# Sequence variants of a minibinder against Pcc1

The target is the transcription factor Pcc1 from leotiomyceta.

Target sequence: MAAQSDPEFPCSLTIDVPLPTARLASAALQSLRVDQELSPLVRRSFSTIPSPNSPTASSSSSSSPENTVLRTEYKATTNRMLRVAVNGFMESLSTVLGVMEELDVDVLGRDQ

Starting binder: SNRMSLAEFFAAALNEVMENAFTIDEPLYFGEDDPDLDYYAVAERDEDDPNIITIYVYDRADDSGIPVATMTLKYR

A model of the two together, with the target as the first chain:
């Protein structure tokens, strides 16, 4: 990944949210990326990364590490723009995870 | 469950921290004394860079000391 050198975006926030499974992290990332309507004063990136407490990749085993942590990075021109962007992200994340939880219950045949 | 989700708690904690960011001299705790919340948060100003605040979110039932989410806020 090429380094960014943009001094106009001095405010940043990194949010690491560990999730129960890599599938949920990937699904959340895909759902959140659908909304690309950002202000030109804010930059956003999503990725999934391995849990920091999972050093099993250091063994000779070739299995892929599970990327269970959803990482979101924001850069903004001001703290106010950063707060606005992050509040929107948190509302979207809450909605996405809530919908996924509700759908899992419905798919599993809820008791009703 | 009918309790505040992790993401909802995270947004509430971030709001509280950003409203108080300029006055944090000691760790700021959010939700620690509320037994109806499944989570609590601790916000601390970075010791090396006063423009950085780190927010740790913990599961109340988990005594491991490992946060379930972490935010790093850098502002100018």
């Amino acid at each position: 990944m090429a380094a960014q050198s943009d001094p106009e975006f001095p405010c940043s926030l990194t949010i690491d949210v560990p999730l129960p499974t890599a599938r949920l992290a990937s699904a959340a990332l895909q759902s959140l990326r659908v909304d690309q309507e950002l202000s030109p004063l804010v930059r956003r990136s999503f990725s999934t990364i391995p849990s920091p407490n999972s050093p099993t990749a250091s063994s000779s085993s070739s299995s892929s590490p599970e990327n269970t942590v959803l990482r979101t990075e924001y850069k903004a021109t001001t703290n106010r723009m950063l707060r606005v962007a992050v509040n929107g992200f948190m509302e979207s994340l809450s909605t996405v995870l809530g919908v996924m939880e509700e759908l899992d219950v419905d798919v599993l045949g809820r008791d009703q | 469950s009918n309790r505040m989700s992790l993401a909802e708690f995270f947004a509430a904690a971030l709001n509280e921290v950003m409203e108080n960011a300029f006055t944090i001299d000691e760790p700021l705790y959010f939700g620690e004394d509320d037994p109806d919340l499944d989570y609590y948060a601790v916000a601390e100003r970075d010791e090396d860079d006063p423009n950085i605040i780190t927010i740790y979110v913990y599961d109340r039932a988990d005594d491991s000391g490992i946060p379930v989410a972490t935010m790093t806020l850098k502002y100018r």

All structures and outcomes here come from computational prediction, and none has been measured.

## L14F

L14F is worth a look, because it greatly improves predicted binding over the starting design, our first reference. In helix 1 of the binder, L14 rests against the target's V86. F14 keeps that contact and also reaches target residues L13 and R83, so the larger ring probably fills a space between the target's helix and strand. This variant becomes the reference.

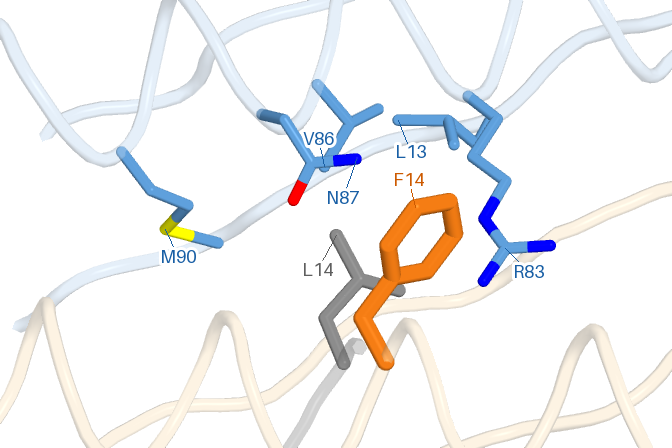
L14F, with the old side chain in gray, the new one in orange and target residues including L13, R83 and V86 in blue. Only one of the repeated predictions is pictured each time, with dashes for its possible hydrogen bonds; some don't hold up in repeat predictions, and the text doesn't count them.

## D38E

Swapped into the reference, D38E leaves predicted binding about the same. Neither acidic side chain makes a lasting contact with the target from this binder loop, so the extra length of glutamate presumably has little to act on. D38 stays.

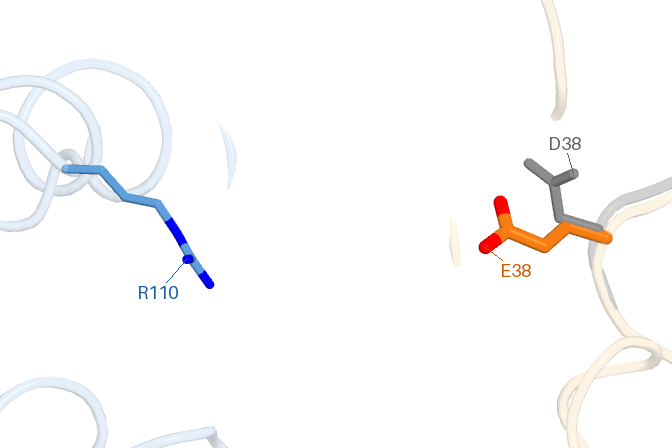
D38E, shown with the target's R110.

## L6F and A11L

The variant with L6F and A11L is predicted to associate with the target about as readily as the reference. In binder helix 1, L6 only grazes the target's V17, whereas F6 lies against its L93 and L97. L11 adds target residues V86 and N87 to alanine's contact with M90. Losses elsewhere, including the hydrogen bond from binder N15 to target N87, may cancel these gains. Neither edit is kept.

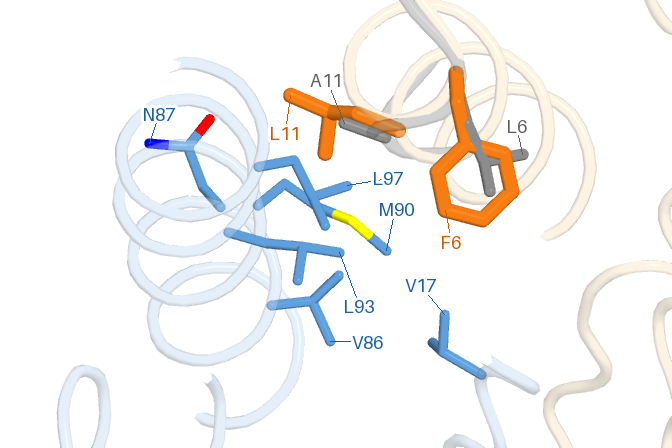
L6F and A11L, with target residues V17, V86, N87, M90, L93 and L97.

## A7F and A11Y

The pairing of A7F and A11Y deserves a look, because it impairs predicted binding. In binder helix 1, A7 touches the target's L93 and S94, but F7 retains only S94. Y11 trades alanine's contact with target M90 for V86 and N87, and binder N15 loses its hydrogen bond to N87. The rings may be too bulky for closely packed helices, though their effects cannot be separated. Both alanines stay.

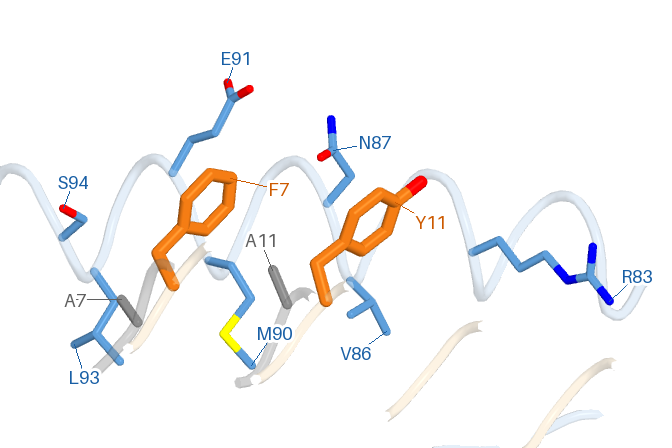
A7F and A11Y, with target residues including V86, N87, M90, L93 and S94.

## R76M

Placed in the reference, R76M makes little difference to modelled binding. The binder's last residue hydrogen-bonds to the target's N79 through its backbone, which methionine can do as well as arginine. M76 also meets the target's P10, to no evident benefit, and the edit is set aside.

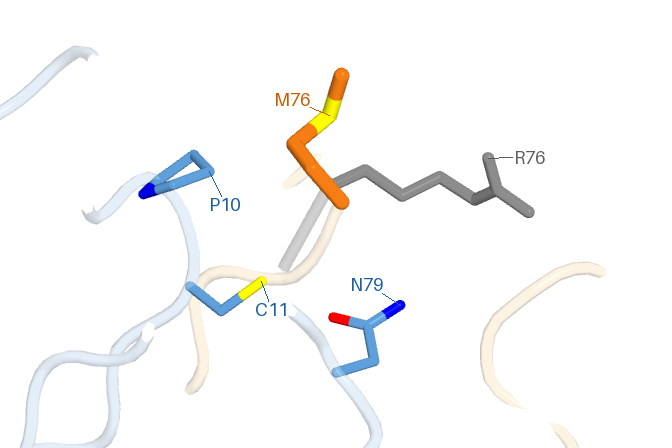
R76M, with target residues P10, C11 and N79.

## K74R

The K74R variant is expected to bind about as readily as the reference. In binder strand 4, either residue forms a backbone-to-backbone hydrogen bond with the target's S12. The edit preserves both this pairing and the positive charge, which likely explains the tie. K74 is retained.

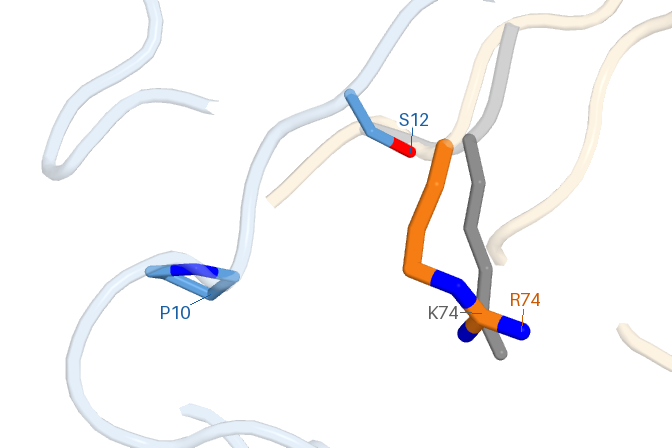
K74R, with target residues P10 and S12.

## A69L

A69L merits attention, because it weakens predicted binding. In binder strand 4, A69 only brushes the target's D16 and P18, while L69 reaches its I15, V17 and M90. However, binder residues A7, F10 and A11 lose their contacts with target residues L93, I15 and M90, respectively. Leucine seems to compete for space that helix 1 already uses, and it is not kept.

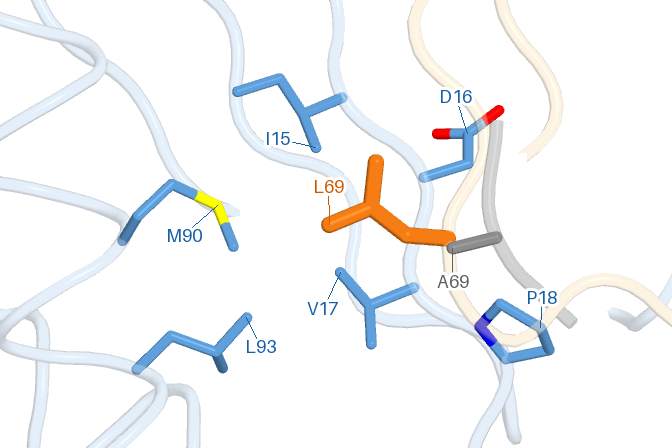
A69L, with target residues I15, D16, V17, P18, M90 and L93.

## F14I

Introduced into the reference, F14I severely impairs predicted binding. The binder's F14 lies against target residues L13, R83 and V86, whereas I14 makes only glancing contact with V86 and M90. Isoleucine is hydrophobic too, but it is shorter and branches near the backbone, so it probably cannot fill the same space. F14 stays.

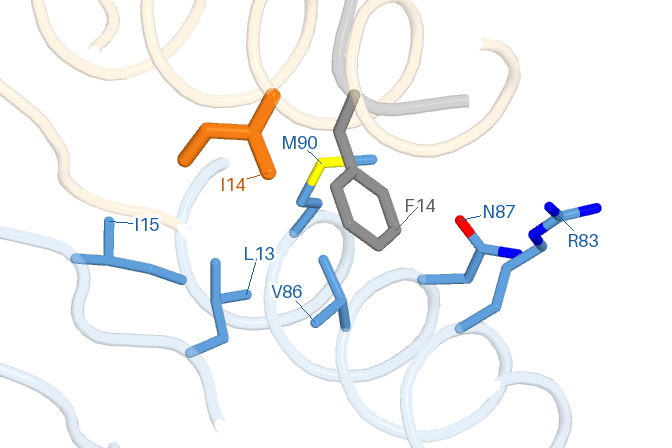
F14I, with target residues including L13, R83, V86 and M90.

## S5N and R76Q

The variant carrying S5N and R76Q is predicted to associate more readily than the reference. The edits sit in loops at opposite ends of the binder chain. S5 hardly reaches the target's S94, while the longer N5 hydrogen-bonds to it. Q76 keeps arginine's backbone bond to target N79 and also settles against P10 and C11. Either edit or both could supply the gain, and both pass into the new reference.

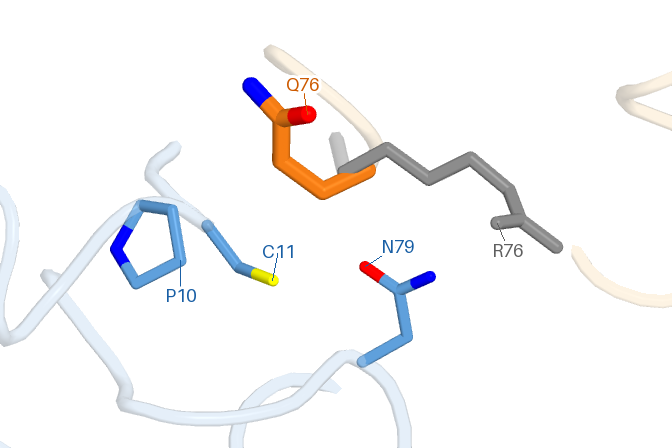
R76Q, with target residues P10, C11 and N79.

## F14L and Y75V

F14L with Y75V is worth examining, because the pair sharply lowers predicted binding. In binder helix 1, L14 still touches the target's L13 and V86 but lacks the ring's contact with R83. In the final loop, V75 meets target N79 as tyrosine does, although binder Q76 loses its backbone bond there. Given the first variant, losing F14 is the likelier cause. Both edits are dropped.

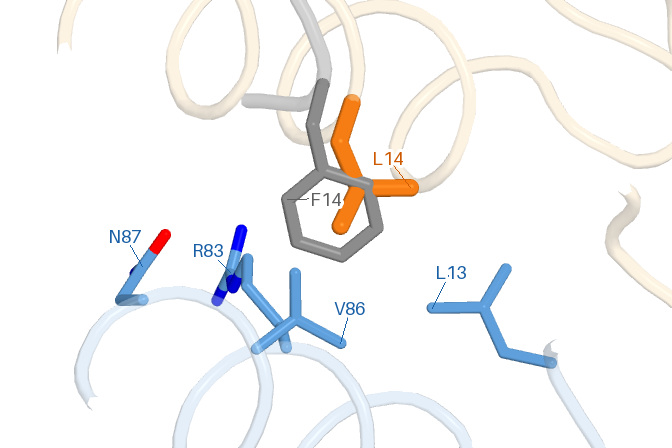
F14L, with target residues L13, R83, V86 and N87.

## L73R

Swapped into the reference, L73R impairs computed binding. In binder strand 4, R73 keeps leucine's contact with the target's L13, adds L82 and hydrogen-bonds to N79, while binder Q76 loses its own bond to N79. Placing a charge among leucines may cost more than the new contacts return. L73 remains.

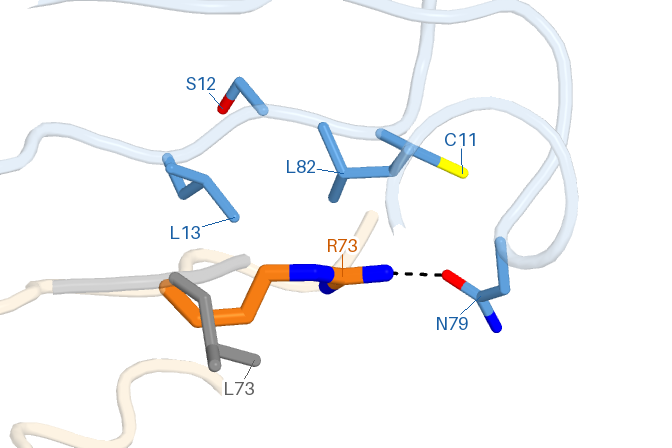
L73R, with target residues including L13, N79 and L82.

## Y75Q

The Y75Q variant is modelled to bind about as readily as the reference. In the binder's final loop, tyrosine's packing against target N79 gives way to a hydrogen bond. The backbone of binder Q76 meanwhile switches its bond from the target's N79 to P10. The exchange appears roughly even, and Y75 stays.

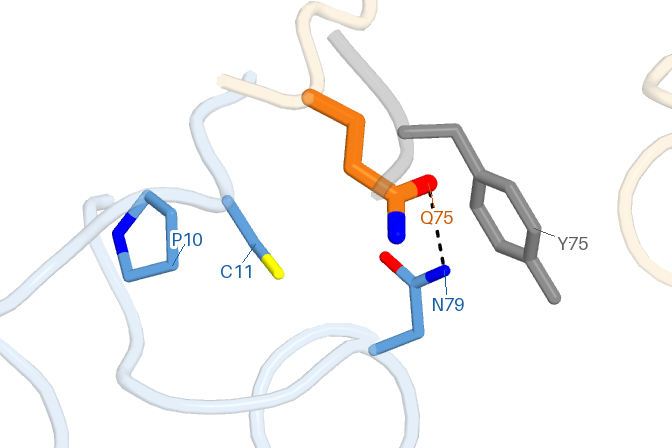
Y75Q, with target residues P10, C11 and N79.

## F14L

F14L on its own is instructive, because it greatly weakens predicted binding. Of the ring's target partners L13, R83 and V86, leucine keeps only L13. The binder shifts on the target, and its A7, A11 and N15 lose contact with target residues L93, M90 and N87, respectively. This edit thus causes a large loss without Y75V, suggesting that the ring helps seat helix 1. The reference keeps F14.

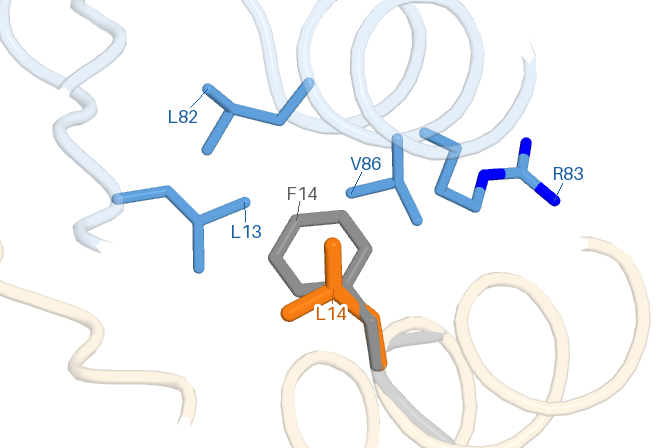
F14L, with the old binder laid onto the new pose and target residues L13, L82, R83 and V86.

## L6Y and T70E

Made together in the reference, L6Y and T70E strongly impair predicted binding. In binder helix 1, Y6 presses against the target's V17 and L97, where leucine only skims V17. In strand 4, E70 keeps threonine's backbone pairing with target D16. These contacts do not explain the loss. Repulsion between E70 and D16 is possible, as is a poorly accommodated tyrosine hydroxyl. Neither edit is kept.

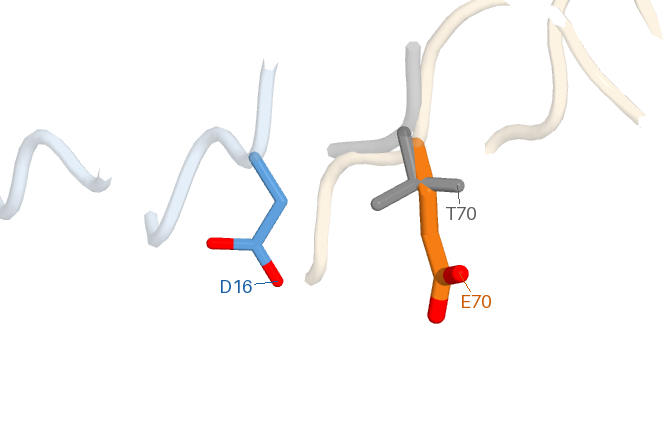
T70E, shown with the target's D16.

## E19F and M71R

The variant with E19F and M71R is predicted to associate far less readily than the reference. It cannot be placed reliably on the target, so its contacts are unknown. In the reference, E19 of binder helix 1 forms a salt bridge with target R83, and M71 of strand 4 lies on target L13 and I15. Removing the first residue's charge or burying one at the second could each do harm. Both edits are discarded.

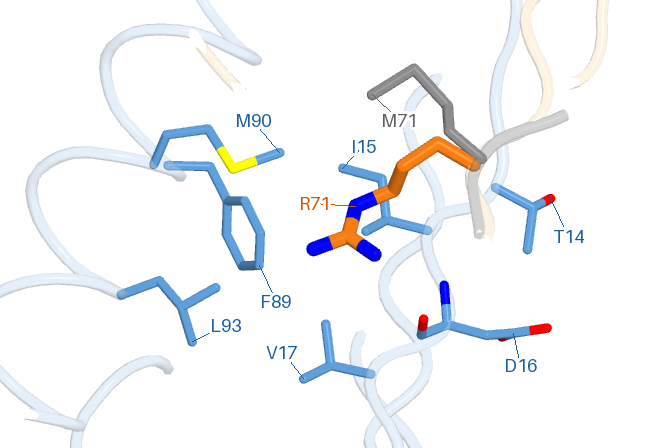
M71R, with the variant laid onto the earlier design's pose and target residues including I15, V17, F89 and M90.

## F10M

F10M is worth a look, because it improves predicted binding. In binder helix 1, F10 contacts the target's I15 and M90. M10 keeps M90 and exchanges I15 for V17 and L93. A flexible hydrophobic chain may follow this surface better than a rigid ring does. This variant becomes the reference.

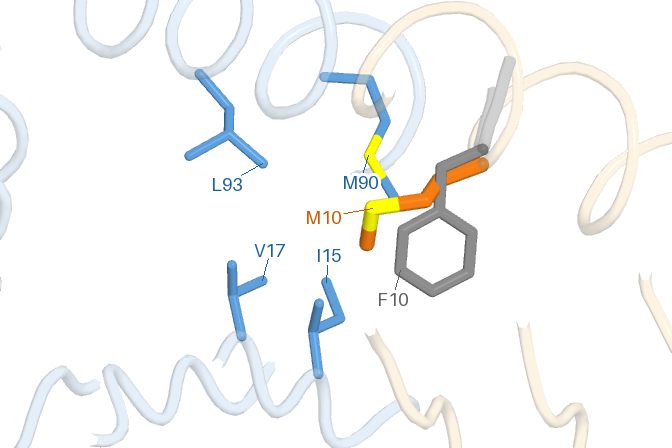
F10M, with target residues I15, V17, M90 and L93.

## N5T

Substituted into the reference, N5T does not appreciably alter predicted binding. From this binder loop, threonine hydrogen-bonds to the target's S94 just as asparagine does, so the two polar residues seem interchangeable here. N5 stays.

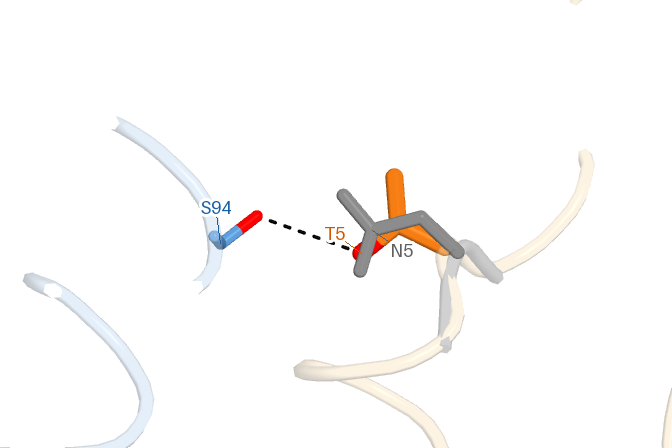
N5T, shown with the target's S94.

## T70K and T72L

The variant combining T70K and T72L is expected to bind about as readily as the reference. Like the threonines of binder strand 4, K70 and L72 pair with the backbone of target residues D16 and T14, respectively. Such bonds need no particular side chain, which may explain the tolerance. That lysine is accepted fits a charge problem for E70, without proving it. Neither edit is carried forward.

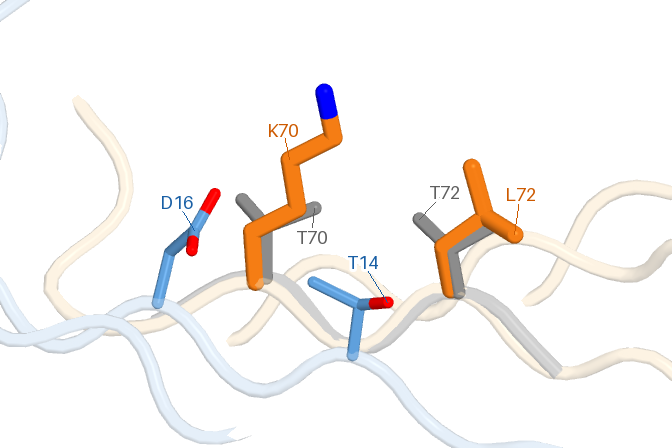
T70K and T72L, with target residues T14 and D16.

## S5N, F10M, L14F and R76Q together

The best design overall carries these four edits and is predicted to bind far better than the starting design, with a confidently modelled interface.

Final binder: SNRMNLAEFMAAAFNEVMENAFTIDEPLYFGEDDPDLDYYAVAERDEDDPNIITIYVYDRADDSGIPVATMTLKYQ

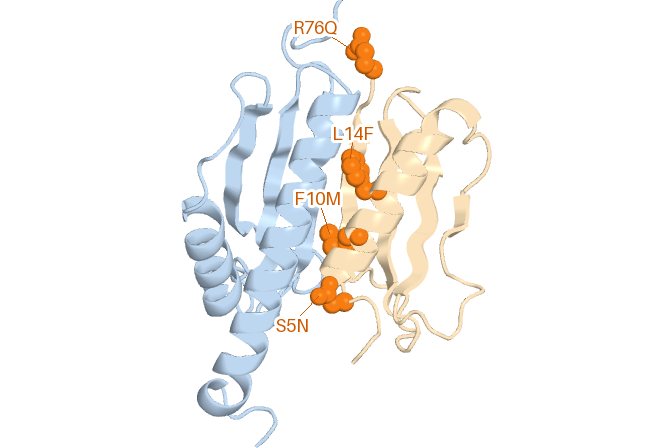
The whole final complex, with the target in pale blue, the binder in pale orange and side chains that differ from the start as orange spheres.

## What Pcc1 wants from a binder

The predictions favor a binder that lays a helix against the target's helix and pairs a strand with the target's strand. On binder helix 1, the clearest preference is phenylalanine at position 14, spanning target residues L13, R83 and V86. Methionine is favored over phenylalanine at position 10, and the small A7 and A11 suit the target's M90, L93 and S94. Around this core, the binder's N15 and E19 make polar contacts with target R83.

Binder strand 4 alternates roles. Positions 70, 72 and 74 bond through the backbone and accept some substitutions, while the hydrophobic M71 and L73 cover the target's L13. Near the chain ends, the predictions favor N5 and Q76 as a pair, with threonine serving about equally at position 5.

The predictions argue against leucine or isoleucine at binder position 14, leucine at 69 and arginine at 73. They also disfavor A7F with A11Y, L6Y with T70E, and E19F with M71R, though each is judged only as a pair. Across the interface, they tend to favor side chains that add contact without displacing their neighbors' own.